The target is a bacterial beta-hydroxyacyl-ACP dehydratase, an enzyme of fatty acid synthesis. Its binding site combines a largely hydrophobic helix, a neighbouring strand and several loops rich in aromatic residues.

Target sequence: MTEYWQDLKLEGKETSGRLVAKALFAPKSLWFSGHFPGYPIVPGVALLYLVAEVLRRGEAEGDRMTVESIRRVRFRQPVRPGDSLTVLVSTEEGGRDGAYLFRLLSGEETVCTGSVLARLDRSVDAR

The binder is a 121-residue nanobody with this starting sequence: QVQLVESGGGLVQAGGSLRLSCAASGFTTDDRLVHWYRQAPGKEREWVAAILWITGSTHYADSVKGRFTISRDNAKNTVYLQMNSLKPEDTAVYYCNVWHLDDDNDLNNYWGQGTQVTVSA

The predicted pose of the binder on its target:
Amino acid sequence: MTEYWQDLKLEGKETSGRLVAKALFAPKSLWFSGHFPGYPIVPGVALLYLVAEVLRRGEAEGDRMTVESIRRVRFRQPVRPGDSLTVLVSTEEGGRDGAYLFRLLSGEETVCTGSVLARLDRSVDAR
Amino acid sequence: QVQLVESGGGLVQAGGSLRLSCAASGFTTDDRLVHWYRQAPGKEREWVAAILWITGSTHYADSVKGRFTISRDNAKNTVYLQMNSLKPEDTAVYYCNVWHLDDDNDLNNYWGQGTQVTVSA
């Protein structure tokens, strides 16, 4: 498992089946250290990898899931060091198995939305 | 399209060093998160190290801290894993994994074919 998401806490599932998690992009985390100082915004790839990690931790058999793609991504607002996020992930109504919708919130403000296509791997080597 | 090719694996005695390479082509943006994973026979795949391409930020599993260094070469579009002070328990197939956010705002996950590292006592 990837250790650098130590500030990710799975809150559980709502009665609807929607996964809820909380995440913090700490200023001293992986996302901001290195030789690129003064970068004031969490990179898009980091936000979306967070969504993939929430699925992996929160779904039954998630450790055998492979996220194939995340699509139709809308970045509504920048996320900065120290921001706390709520991650919401639900199955896509009318979608195929492994289709999900996600929403990232800062407080009540939507910062990112999109869809996830995942595949459950029946082999022991899937990630 | 995107291609990932690992190389640099081989047989080395304990205490030795190897450098793995992950040469990439077909990426349209610098918004990439690159991992090295490894898998020993009969074990689950294990995360080893990460580099966030755009910032150069790195992170390591506790089992490899101080011995392994992940780095990049922008001109060659290549990520390296320098492995020093190798131990028999480092024996595994090593995989390059890339998450890439393209210019259409689609995130895709790519895996290389793997390269074998064998560390003899």
């Amino acid at each position: 498992m990837t250790e650098y998401w130590q500030d990710l806490k799975l809150e559980g599932k709502e009665t609807s089946g929607r996964l809820v998690a909380k995440a913090l992009f700490a200023p001293k985390s992986l996302w901001f250290s290195g030789h690129f100082p003064g970068y004031p915004i969490v990179p898009g790839v980091a936000l979306l990898y967070l969504v993939a990690e929430v699925l992996r931790r929160g779904e039954a058999e998630g450790d055998r899931m492979t996220v194939e793609s995340i699509r139709r991504v809308r970045f509504r607002q920048p996320v900065r060091p120290g921001d706390s996020l709520t991650v919401l992930v639900s199955t896509e109504e009318g979608g195929r198995d492994g289709a999900y919708l996600f929403r990232l919130l800062s407080g009540e403000e939507t910062v990112c939305t999109g869809s996830v296509l995942a595949r459950l791997d029946r082999s022991v080597d899937a990630r | 399209q995107v291609q990932l090719v690992e190389s640099g694996g081989g047989l080395v005695q304990a205490g030795g060093s190897l450098r793995l390479s992950c040469a990439a082509s077909g990426f349209t943006t610098d918004d990439r998160l690159v991992h090295w994973y490894r898998q020993a026979p009969g074990k689950e795949r294990e995360w080893v190290a990460a580099i966030l391409w755009i910032t150069g930020s790195t992170h390591y599993a506790d089992s490899v801290k101080g011995r392994f260094t992940i780095s990049r070469d922008n001109a060659k579009n290549t990520v390296y894993l320098q492995m020093n002070s190798l131990k028999p328990e480092d024996t595994a197939v090593y995989y390059c994994n890339v998450w890439h956010l393209d210019d259409d705002n689609d995130l895709n996950n790519y895996w290389g074919q793997g390269t074998q590292v064998t560390v003899s006592a």

Residues are numbered sequentially along each chain, not by an antibody scheme. All structures and binding effects here are computed, and only experiments could confirm them.

The first variant, Arg32Ala in CDR1 with Asn108Lys in CDR3, is predicted to strengthen binding. Old and new side chains alike only graze the target, position 32 at Val45 and position 108 at Glu68 and Ser69. The binder's framework Trp47 gains contact with target Met1. The contacts don't single out either swap, and both are carried forward.

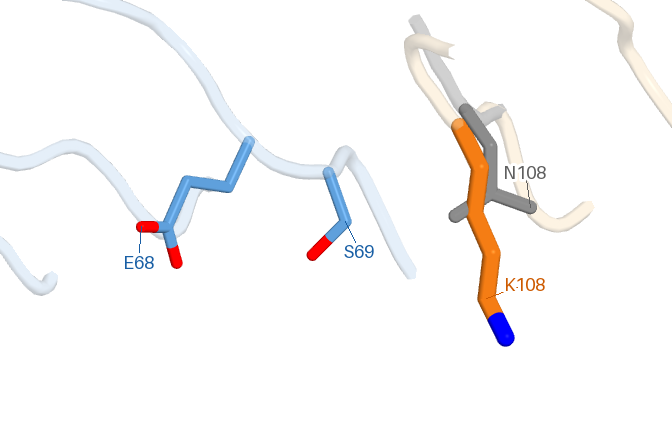
Asn108Lys near Glu68 and Ser69, with the old side chain gray, the new one orange and target residues blue. Here and below, any dashes link polar atoms that lie close in one sampled model; the text follows the consensus of the predictions, so the two can differ.

With Ala32Gly and Leu52Ser, the modelled interface deteriorates sharply, and no reliable pose emerges. Leu52 in CDR2 had rested against target Trp31 and Phe32, rings that a small polar serine would cover poorly. Glycine may also loosen CDR1, so either swap could be responsible.

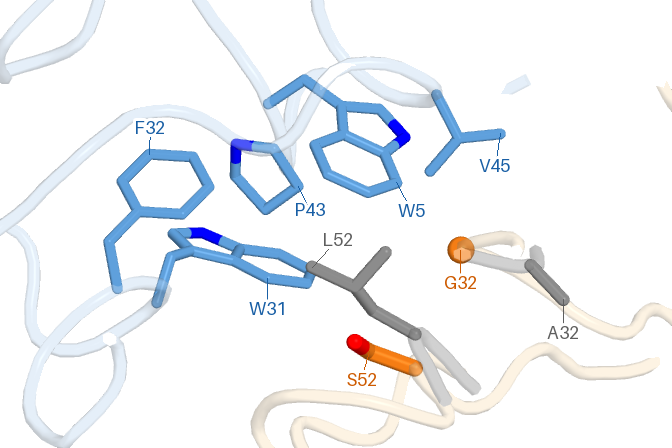
Leu52Ser and Ala32Gly laid onto the earlier pose, with target Trp5, Trp31, Phe32, Pro43 and Val45.

Trp99Val is predicted to weaken binding greatly. This CDR3 tryptophan spans Tyr49 on the target's helix and Val67 on its strand, and without it the model cannot place the binder confidently. Valine is hydrophobic too, but probably too short to bridge them.

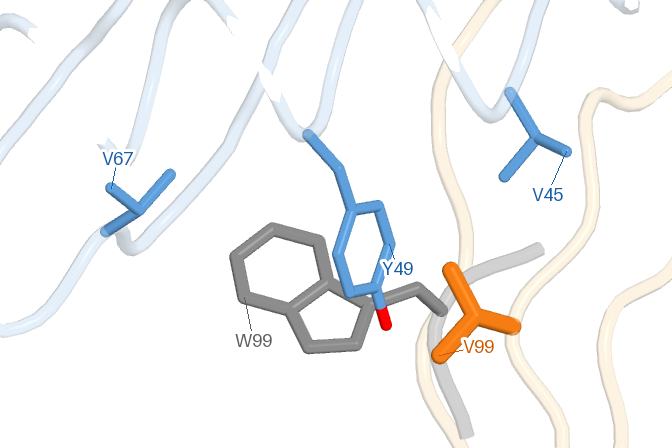
Trp99Val beside target Val45, Tyr49 and Val67.

Asp106Thr in CDR3 is predicted to boost binding. The aspartate lay against target Arg71, whereas threonine only brushes Ser69, Ile70 and Arg71. The contacts don't explain why giving up an acid beside an arginine helps, though threonine's preference for an extended backbone may suit a loop running along a strand. The swap joins the best design so far.

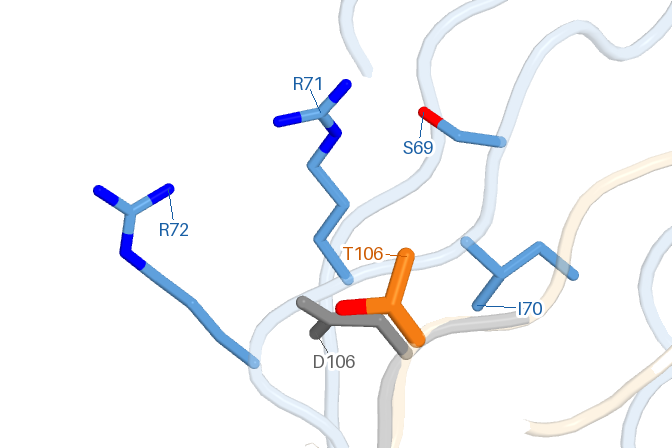
Asp106Thr with target Ser69, Ile70, Arg71 and Arg72.

Asp103Ser with Asn109Ser leaves predicted binding about the same. Binder position 103 has no lasting target contact either way, and serine at 109 skims target Val67 and Glu68 as asparagine did. Elsewhere, the binder's Asp31 stops leaning on target Gly44, while its Lys108 no longer sits close to the like-charged target Arg71. Neither swap is kept.

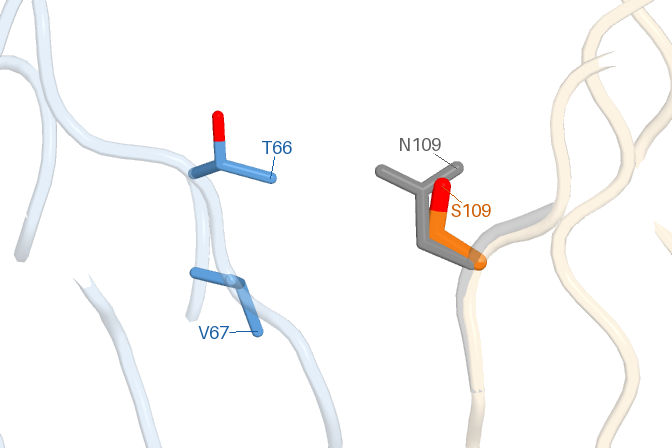
Asn109Ser near target Thr66 and Val67.

The modelled interface holds steady with Ile54Thr in CDR2. Isoleucine touches target His35 and Pro43, and the smaller threonine keeps only Pro43. Other contacts shift too: binder Ser57 gains target Ser33, for example, and binder Asn105 loses target Phe75. Position 54 seems not to need a fully hydrophobic side chain, but isoleucine stays.

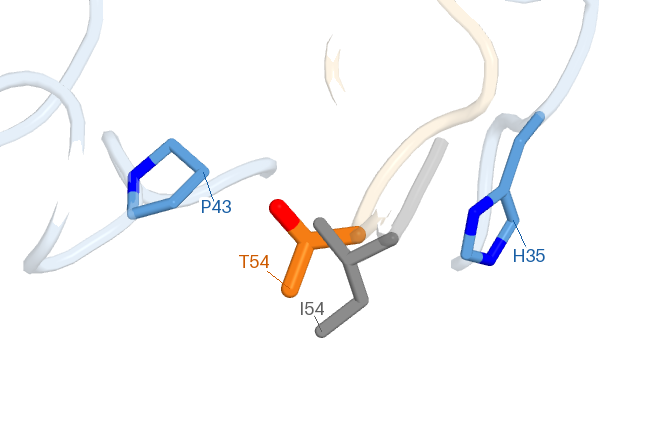
Ile54Thr beside target His35 and Pro43.

Combining Asp31Thr and Leu33Val in CDR1 is predicted to diminish binding severely, leaving no dependable pose. Asp31 had hydrogen-bonded to the backbone of target Gly44 and Val45, while Leu33 lay against target Val45 and Tyr49. A carboxylate suits the start of a helix, where backbone NH groups are exposed. Threonine lacks that charge and valine lacks leucine's reach, so both may contribute.

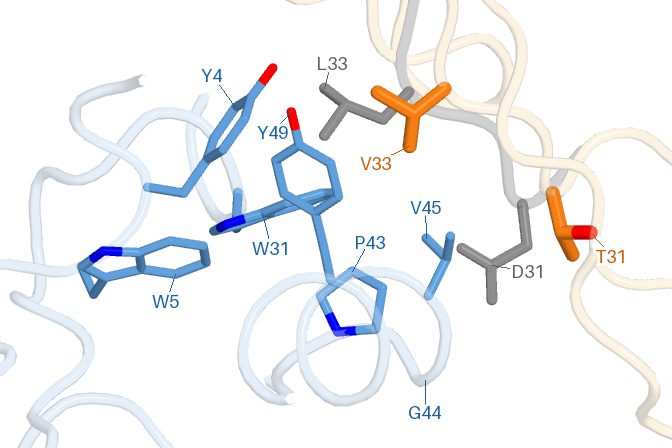
Leu33Val and Asp31Thr with target Tyr4, Trp5, Trp31, Pro43, Gly44, Val45 and Tyr49.

Ile54Tyr makes no real difference to predicted binding. The tyrosine gives up isoleucine's contacts with target His35 and Pro43 and finds no steady partner. Together with the threonine result, this suggests that those contacts contribute little. The swap is not adopted.

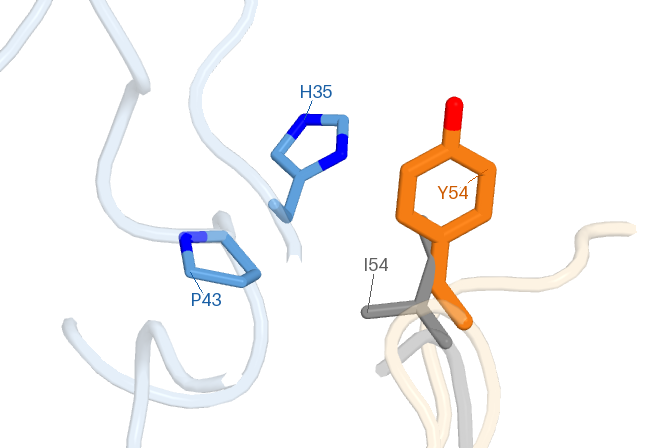
Ile54Tyr with target His35 and Pro43.

For Asp31Trp with Leu52Tyr, the modelled interface deteriorates drastically, and the binder's placement becomes uncertain. Tryptophan cannot accept the hydrogen bonds that aspartate took from target Gly44 and Val45. Tyrosine may also be too bulky where leucine met target Trp31, but the two effects cannot be separated.

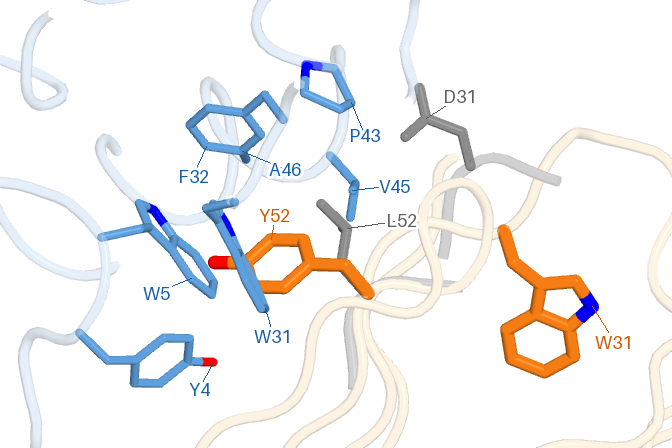
Leu52Tyr and Asp31Trp laid onto the earlier pose, with target Tyr4, Trp5, Trp31, Phe32, Pro43, Val45 and Ala46.

Leu33Ile with Lys108Ala is predicted to weaken binding. Isoleucine keeps leucine's contacts with target Val45 and Tyr49 and adds target Trp31. Alanine removes the positive charge near target Arg71 and lightly touches Glu68 and Ser69. Both changes look harmless or even helpful, so the contacts don't account for the loss, and the pair is dropped.

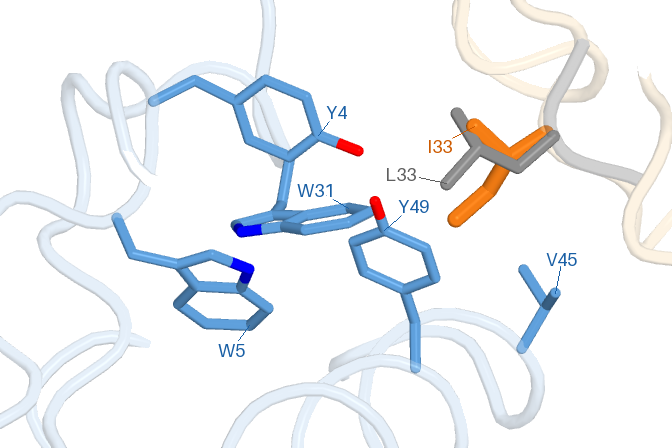
Leu33Ile among target Tyr4, Trp5, Trp31, Val45 and Tyr49.

Asp31Tyr is predicted to weaken binding drastically, with no convincing pose left. Because this swap stands alone, it shows that position 31 is sensitive in its own right. The likely reason, which also fits the threonine and tryptophan variants, is that a compact carboxylate caps the target helix at Gly44 and Val45 better than these neutral side chains can.

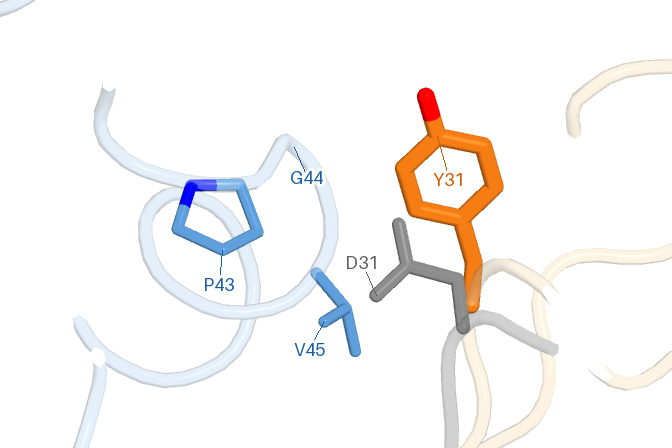
Asp31Tyr near target Pro43, Gly44 and Val45.

With Lys108Arg, the modelled interface improves. Lysine sat close to target Arg71, whereas arginine, though equally positive, avoids that approach and grazes target Glu68 and Ser69. Binder Thr55 also gains contact with target Gly34. Better placement of the charge may help, although earlier variants lost the same repulsion with no net benefit. Arg108 is carried forward.

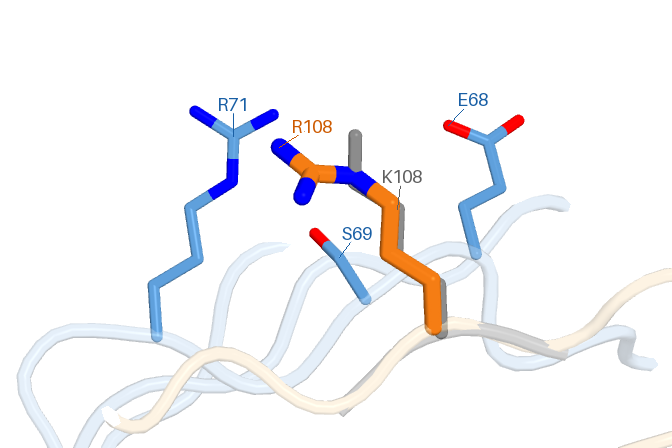
Lys108Arg with target Glu68, Ser69 and Arg71.

Pairing Ile54Thr with Asn109Pro is predicted to diminish binding steeply, and no trustworthy pose is found. Ile54 had contacted target His35 and Pro43, while Asn109 only skimmed target Thr66, Val67 and Glu68. Since Ile54Thr was neutral in an earlier background, suspicion falls on the proline.

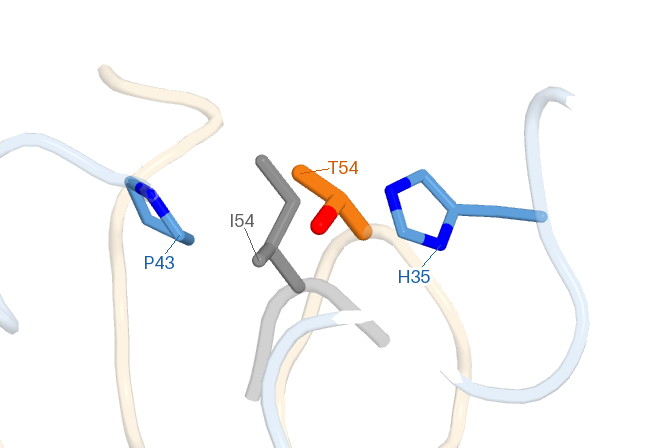
Ile54Thr next to target His35 and Pro43.

Asn109Pro by itself makes the modelled interface deteriorate greatly. Proline keeps only a faint contact with target Glu68, and the effects spread. Binder Leu33 loses target Trp5 and Val45, and the binder's His35 loses its hydrogen bond to target Tyr4. New CDR2 contacts with target Leu30, Ser33 and Phe36 don't compensate. Serine was tolerated here, so proline's rigid backbone probably distorts CDR3 and shifts the binder.

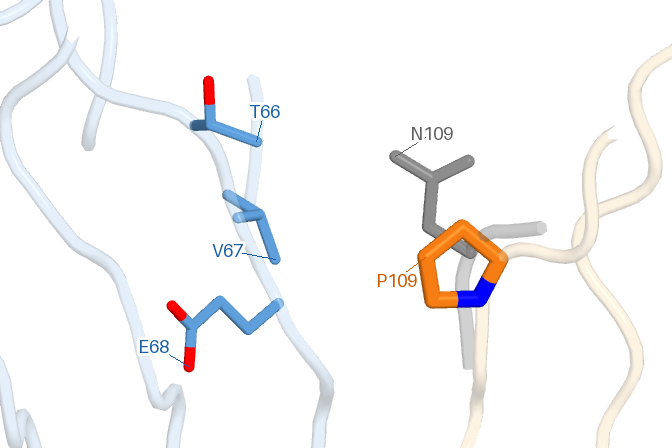
Asn109Pro beside target Thr66, Val67 and Glu68.

Leu101Pro in CDR3 is predicted to weaken binding severely, and the binder no longer docks convincingly. Leucine had nestled among target Gly44, Leu48 and Phe75. Proline likely cannot reach as far into this hydrophobic patch, and it may bend the loop too.

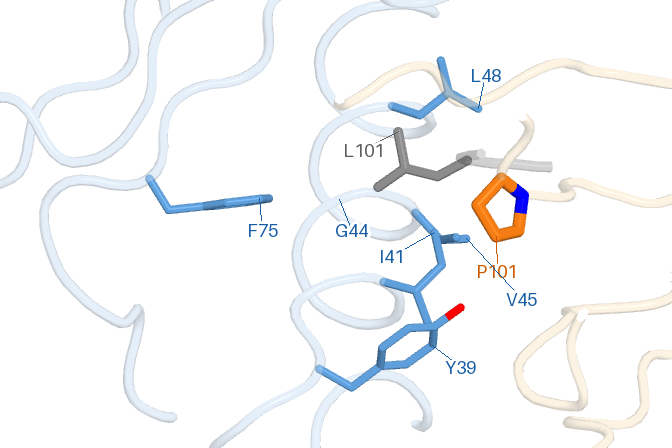
Leu101Pro with target Tyr39, Ile41, Gly44, Val45, Leu48 and Phe75.

The modelled interface deteriorates heavily with Ser57Asn and Leu107Asp, leaving the pose unresolved. Ser57 had hydrogen-bonded to the backbone of target Trp31. Leu107 had lain against target Leu48 and Ile70, forming a backbone-to-backbone hydrogen bond with the latter. Burying a charge among those hydrophobic residues is probably costly, although the larger asparagine may share the blame.

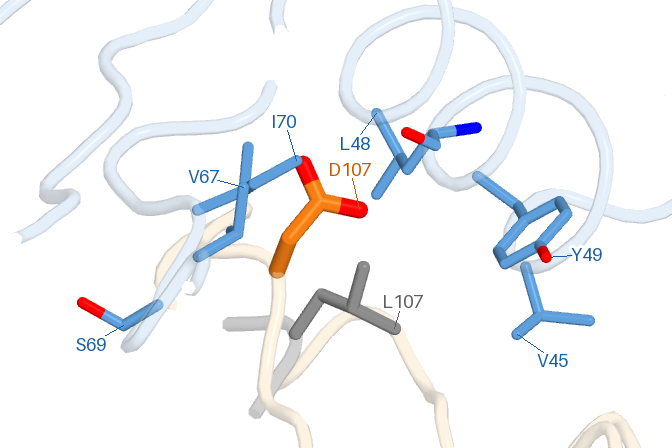
Leu107Asp laid onto the earlier pose, with target Val45, Leu48, Tyr49, Val67, Ser69 and Ile70.

Leu52Met with Asn109Tyr is predicted to diminish binding greatly, with no credible pose. In the best design so far, Leu52 fits among target Trp5, Trp31, Phe32 and Pro43, and the longer, more flexible methionine may fit less snugly. Tyrosine could equally crowd the target strand at Thr66 to Glu68, which asparagine only brushed.

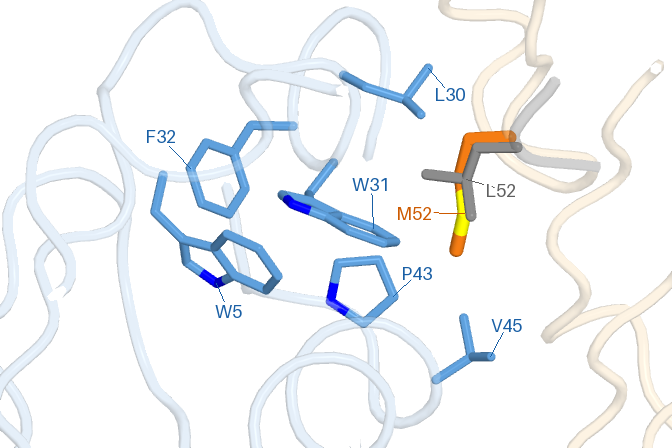
Leu52Met among target Trp5, Leu30, Trp31, Phe32, Pro43 and Val45.

Thr106Asp, which restores the starting residue, is predicted to weaken binding sharply. Threonine only grazed target Ile70 and Arg71, while aspartate again settles against Arg71. The binder's His35 gains packing with target Tyr4, but Leu33 loses target Trp5 and Thr55 loses target Gly34. Both directions of this swap favor threonine, perhaps because it affects how the whole binder sits.

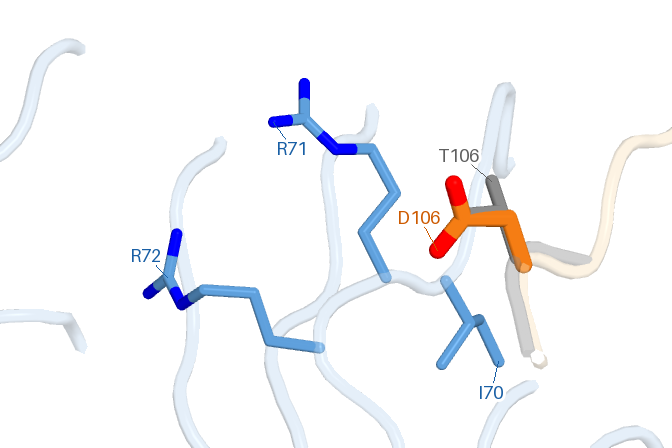
Thr106Asp with target Ile70, Arg71 and Arg72.

The best design overall carries Arg32Ala, Asp106Thr and Asn108Arg, the last reached by way of lysine. Its interface is modelled with confidence, and it is predicted to bind much more strongly than the starting design.

Final sequence: QVQLVESGGGLVQAGGSLRLSCAASGFTTDDALVHWYRQAPGKEREWVAAILWITGSTHYADSVKGRFTISRDNAKNTVYLQMNSLKPEDTAVYYCNVWHLDDDNTLRNYWGQGTQVTVSA

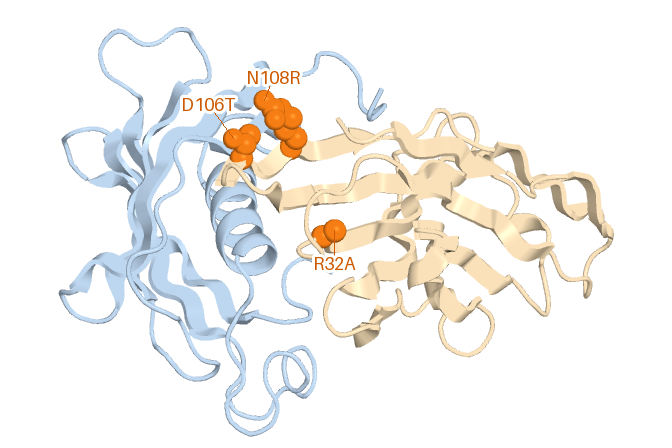
The final complex, with the target pale blue, the binder pale orange and side chains that differ from the start as orange spheres.

For this target, the predictions favor a binder that caps the helix and covers the hydrophobic surface around it. That means a compact acid, Asp31, at the backbone of target Gly44 and Val45, a large aromatic, Trp99, across target Tyr49 and Val67, and Leu101 against target Leu48 and Phae75. Leu33 on the helix, Leu52 among the target's aromatic rings, Ser57 at the backbone of target Trp31 and Leu107 along the strand also look worth keeping, though they were changed only in pairs.

The predicted gains come from the margins: threonine at binder position 106, arginine at 108 and possibly alanine at 32. Position 54 tolerates quite different side chains, and 103 and 109 accept serine. The predictions argue against bulky residues at 31, a small one at 99, proline at 101 or 109, and probably a buried charge at 107. They also disfavor aspartate at 106, however attractive it looks beside target Arg71.